The target is ribosomal RNA small subunit methyltransferase G from a Gammaproteobacteria bacterium.

Target sequence: MGRENNKGNKKSANFDRDSIRVQLEQSLDALPVPEHISVAALAAALTNYLAELHKWNHAYNLTAVRDPGEMVTRHIYDSLTAAPFVSRARVSGKHVADVGTGAGLPGIPLALCFPDTRFMLIDTNGKKTRFVQHVATHLQLNNVDVLQTRVEEFTPEQPFDVVFCRAFTSLAAFAAGCSQLVAPDGCLIAMKGKYPADEVAALAGSGWTVSQSSEVQVPGLEGERHILELRRV

Starting minibinder sequence: MRILRVQSGIQTEERRGRELLDVFMVVEYEDDEGDEYVSAANVYVDPEREDIERARERVRRAIERALAELGFTLEDL

All structures and binding outcomes here are computed predictions, not measurements.

Is p.Phe24Ile predicted to be a neutral change for binding? No, it is highly detrimental. Phe24, on the binder's second strand, rests against target Arg130, and the variant has no reliable pose. A flat aromatic ring may suit arginine better than a branched aliphatic group does.

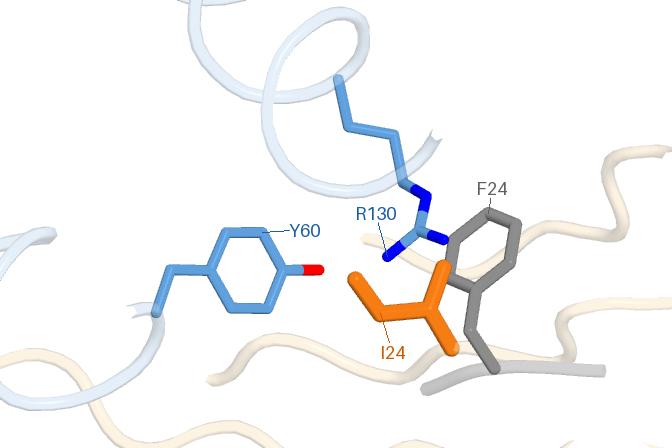
Here p.Phe24Ile is overlaid on the earlier pose near target Tyr60 and Arg130, with the old side chain gray, the new one orange and target residues blue. These views use one predicted model apiece and draw its polar contacts as dashes; the discussion ignores those that don't recur across predictions.

Does p.Asp22Asn with p.Asp35Glu help or harm predicted binding? It harms it badly, leaving the pose uncertain. Binder Asp22 forms a salt bridge with target Arg130, while binder Asp35 has no lasting contact. Losing the charge at 22 is the likelier cause, though the mutations are not separated.

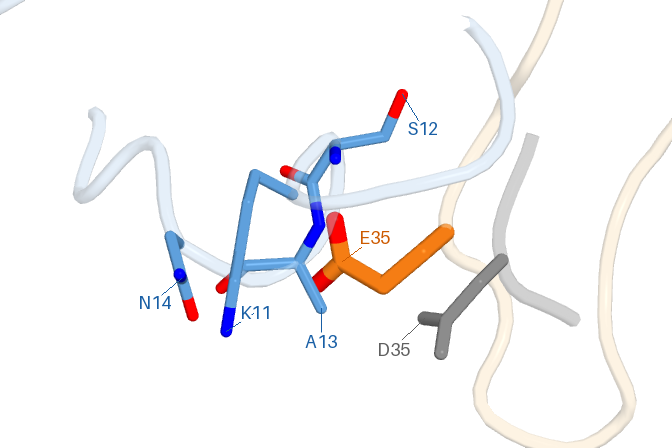
Mutation p.Asp35Glu is overlaid on the earlier pose near target Lys11, Ser12, Ala13 and Asn14.

How does p.Arg58His look for binding? Unremarkable, with the prediction about unchanged. Neither side chain at this position in the binder's helix steadily touches the target. The starting sequence remains the working design.

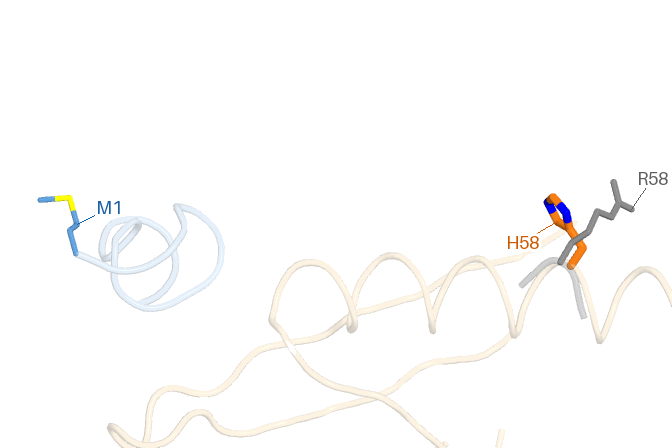
Mutation p.Arg58His is shown with target Met1.

Does p.Gln11Asp with p.Glu36Val leave predicted binding intact? No, it severely impairs it, and no dependable pose emerges. Binder Gln11 lies against target Arg130 and hydrogen-bonds to it. Binder Glu36 makes a salt bridge with target Lys55 and a backbone hydrogen bond with target Ser12. Aspartate may be too short and valine cannot pair with lysine, so either could be responsible.

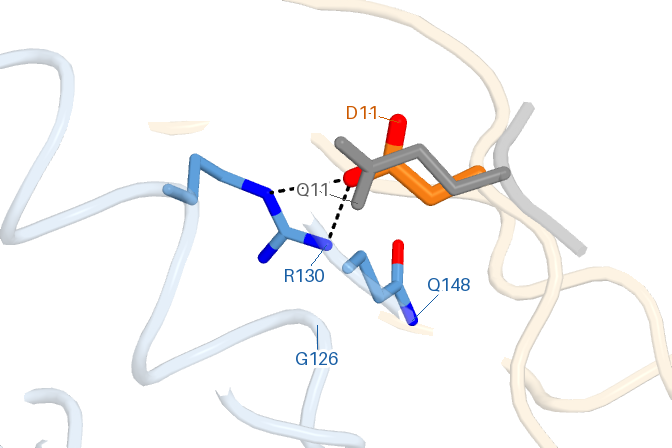
Mutation p.Gln11Asp is shown with target Gly126, Arg130 and Gln148.

Should p.Glu36Arg be considered a downgrade from the working design? Yes, a large predicted downgrade, with no convincing placement on the target. This third-strand position faces target Lys55, so reversing its charge probably turns attraction into repulsion.

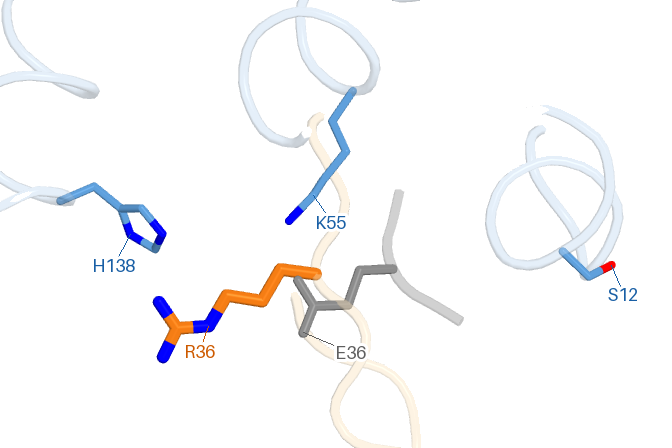
Mutation p.Glu36Arg is shown with target Ser12, Lys55 and His138.

Is predicted binding better after p.Gln11Glu with p.Ile52Leu, or not? Better, yes, and this becomes the working design. The pose shifts, and binder Glu11 forms a salt bridge with target Arg130 where glutamine offered a hydrogen bond and packing. Binder position 52, in the helix, makes no steady contact either way. Adding charge at the same reach plausibly explains the gain, but the leucine may contribute.

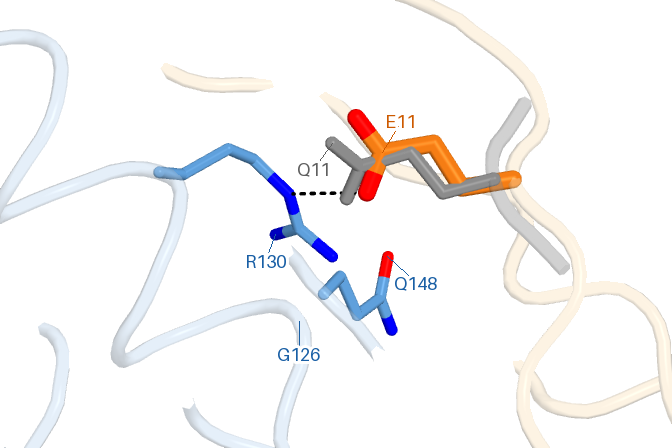
Mutation p.Gln11Glu is shown with target Gly126, Arg130 and Gln148.

Is p.Asp35Ala with p.Glu36Asp neutral for predicted binding? No, it is detrimental. Binder Asp36 keeps the salt bridge to target Lys55 and also nestles against it, binder Asn42 gains contact with target Lys127, and binder position 35 still has no steady partner. These contacts do not explain the decline.

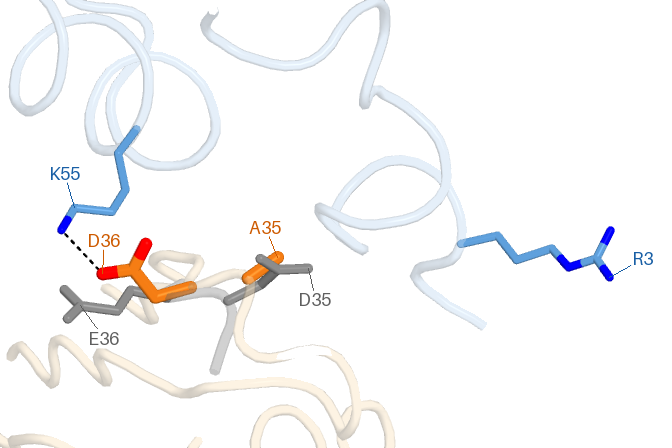
Mutations p.Glu36Asp and p.Asp35Ala are shown with target Arg3 and Lys55.

Put plainly, does p.Glu11Leu help or harm? It greatly harms predicted binding, and the pose becomes unreliable. Leucine cannot maintain the first strand's salt bridge with target Arg130, which suggests that hydrophobic bulk is no substitute for a polar partner here.

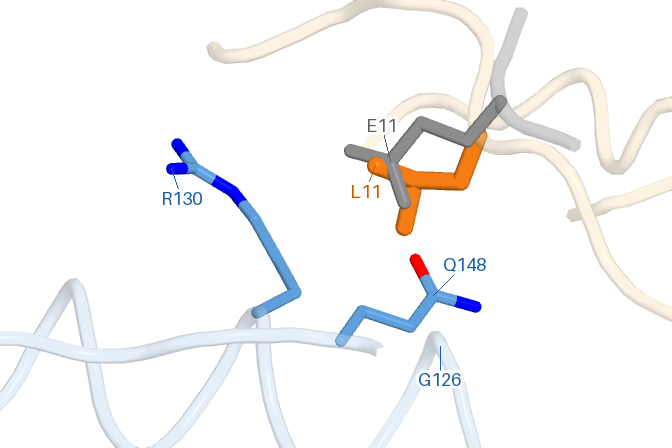
Mutation p.Glu11Leu is shown with target Gly126, Arg130 and Gln148.

How does p.Glu13Tyr with p.Phe24Tyr look? Very poor: predicted binding deteriorates and no pose is trustworthy. Binder Glu13 touches target Asn125 and hydrogen-bonds to the backbone of target Gly126, while binder Phe24 leans on target Arg130. A bulky ring at 13 or an added hydroxyl at 24 could disturb this patch.

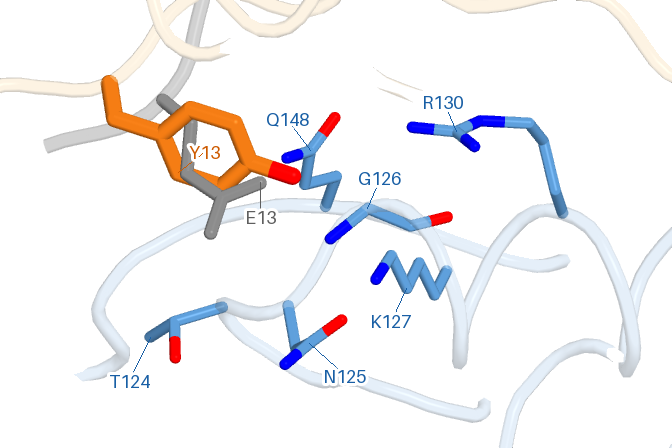
Mutation p.Glu13Tyr is overlaid on the earlier pose near target Thr124, Asn125, Gly126, Lys127, Arg130 and Gln148.

Does p.Glu11Asn with p.Asp22Asn leave binding intact? No, predicted binding is badly impaired, with no clear docking position. Both binder acids form salt bridges with target Arg130. Neutral amides can hydrogen-bond but lack that charge attraction, a likely reason for the loss.

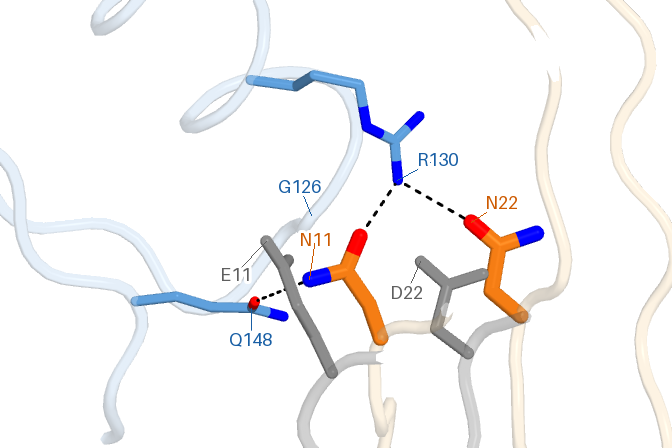
Mutations p.Glu11Asn and p.Asp22Asn are shown with target Gly126, Arg130 and Gln148.

Is the variant with p.Glu28Asp and p.Glu36Val a downgrade? Yes, a steep one in the prediction, and its pose is unresolved. Binder Glu28 only grazes target Lys55, Trp56 and His134, whereas binder Glu36 pairs with that lysine. Removing this salt bridge is the more probable cause, though valine is not tested alone.

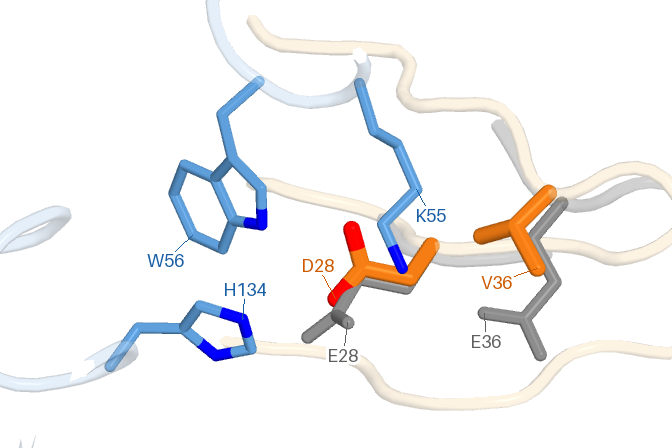
Mutations p.Glu28Asp and p.Glu36Val are overlaid on the earlier pose near target Lys55, Trp56 and His134.

Is binding better after p.Asn42Asp? Yes, it is predicted to be, and the mutation joins the working design. Asn42, on the binder's third strand, hydrogen-bonds to target Lys127. In a shifted pose, aspartate instead hydrogen-bonds to target Tyr60, sits against both Tyr60 and Lys127, and adds a salt bridge with target Arg130. Another negative charge in this basic patch seems to outweigh the loss of binder Glu13's hydrogen bond to target Gly126.

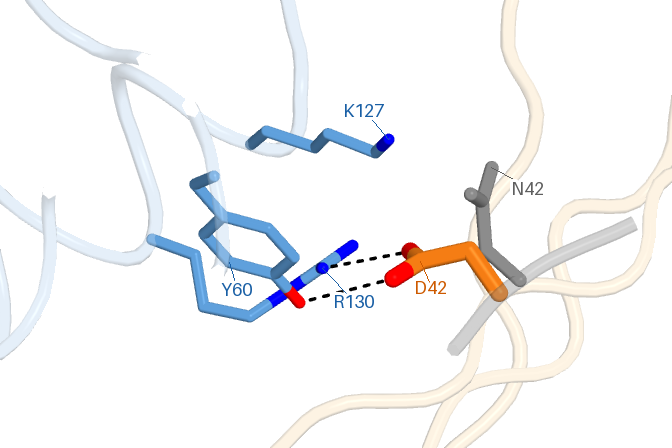
Mutation p.Asn42Asp is shown with target Tyr60, Lys127 and Arg130.

Is p.Val38Ser with p.Asp42Thr a neutral change? No, it is predicted to be very detrimental, with no credible pose. Binder Val38 fits against target Lys55, Trp56 and Ala59, and serine offers less nonpolar surface. Threonine at binder position 42 gives up the charge that pairs with target Arg130. Either loss may matter.

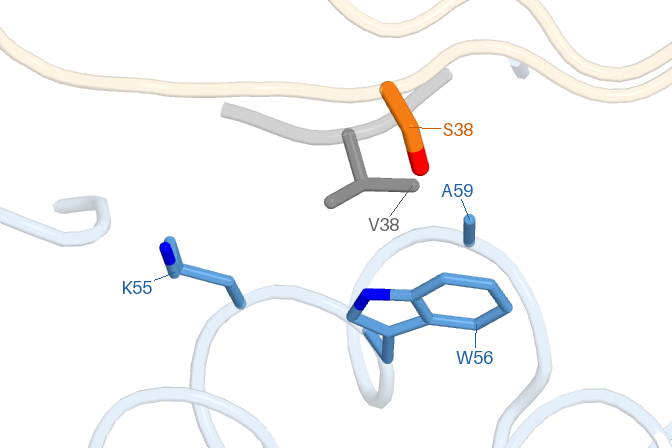
Mutation p.Val38Ser is overlaid on the earlier pose near target Lys55, Trp56 and Ala59.

Does p.Tyr37Arg with p.Val38Glu help or harm? It harms predicted binding heavily, and the binder's placement becomes doubtful. Binder Tyr37 contacts target Lys11, where arginine would bring like charges together. Glutamate at binder position 38 puts a charge against the largely nonpolar surface around target Trp56. Both are plausible causes.

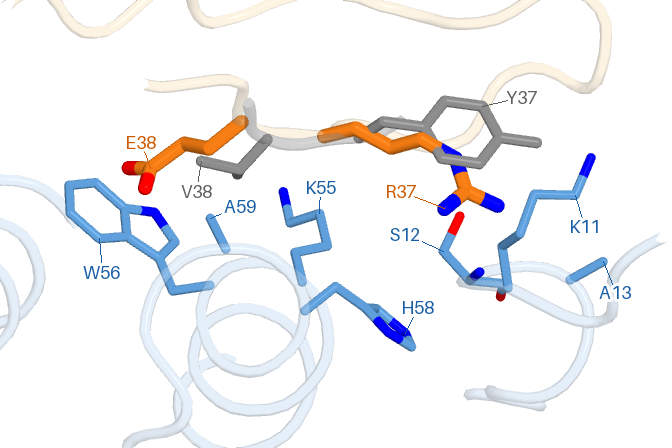
Mutations p.Val38Glu and p.Tyr37Arg are overlaid on the earlier pose near target Lys11, Ser12, Ala13, Lys55, Trp56, His58 and Ala59.

How does p.Leu70Gly look for binding? Promising: the prediction improves, and the mutation is kept. This position in the binder's helix has no steady target contact before or after. The pose moves, restoring binder Glu13's hydrogen bond to the target Gly126 backbone while binder Val38 loses touch with target Ala59. Any benefit appears indirect, and its cause is unclear.

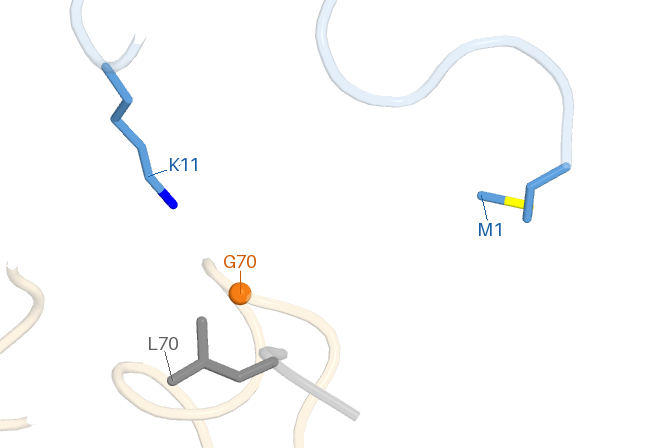
Mutation p.Leu70Gly is shown with target Met1 and Lys11.

Does p.Glu11Tyr leave binding intact? No, predicted binding drops sharply, so the working design stands. Tyrosine merely brushes target Arg130 and Gln148, and the salt bridge is gone. As the pose shifts, binder Val38 regains target Ala59 and binder Tyr37 leaves target Ser12. As with leucine, bulk apparently cannot replace the charge.

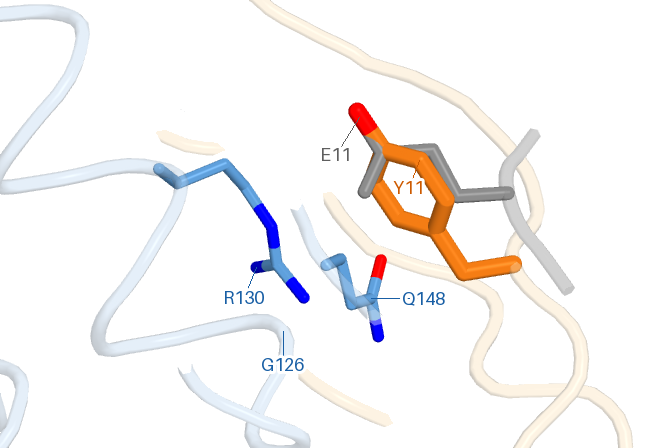
Mutation p.Glu11Tyr is shown with target Gly126, Arg130 and Gln148.

Which design is best overall? The one carrying p.Gln11Glu, p.Asn42Asp, p.Ile52Leu and p.Leu70Gly, which has a confidently modelled interface and is predicted to bind far better than the start.

Final sequence: MRILRVQSGIETEERRGRELLDVFMVVEYEDDEGDEYVSAADVYVDPEREDLERARERVRRAIERALAEGGFTLEDL

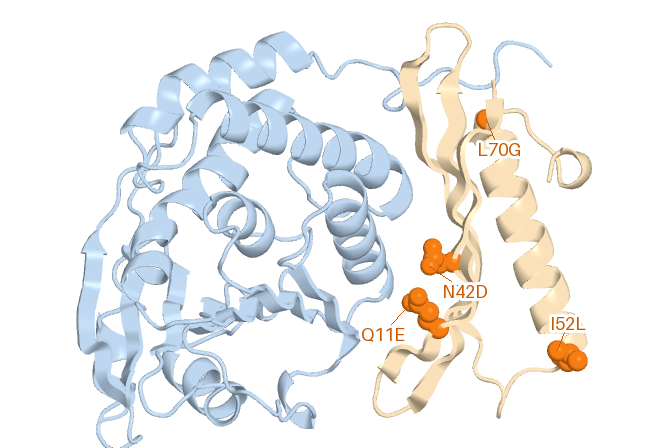
The final complex shows the target in pale blue and the binder in pale orange, with side chains that differ from the start as orange spheres.

What does this target want from a binder? The predictions favor strands that surround target Arg130 with acids, namely binder Glu11, Asp22 and Asp42, and lay the ring of Phe24 against it. They also favor binder Glu36 opposite target Lys55, and a nonpolar side chain such as binder Val38 beside target Lys55 and Trp56, though position 38 is changed only in pairs. Binder Glu13 reaches the target Gly126 backbone. Binder Glu14 pairs with target Arg150, and binder Val26 and Ala40 cover target Tyr60, but these three are never varied.

The predictions argue against leucine or tyrosine at binder position 11, isoleucine at 24 and a positive charge at 36. Less directly, since the evidence comes from paired mutations, they discourage neutralizing Asp22, shortening Glu36 or making position 38 polar.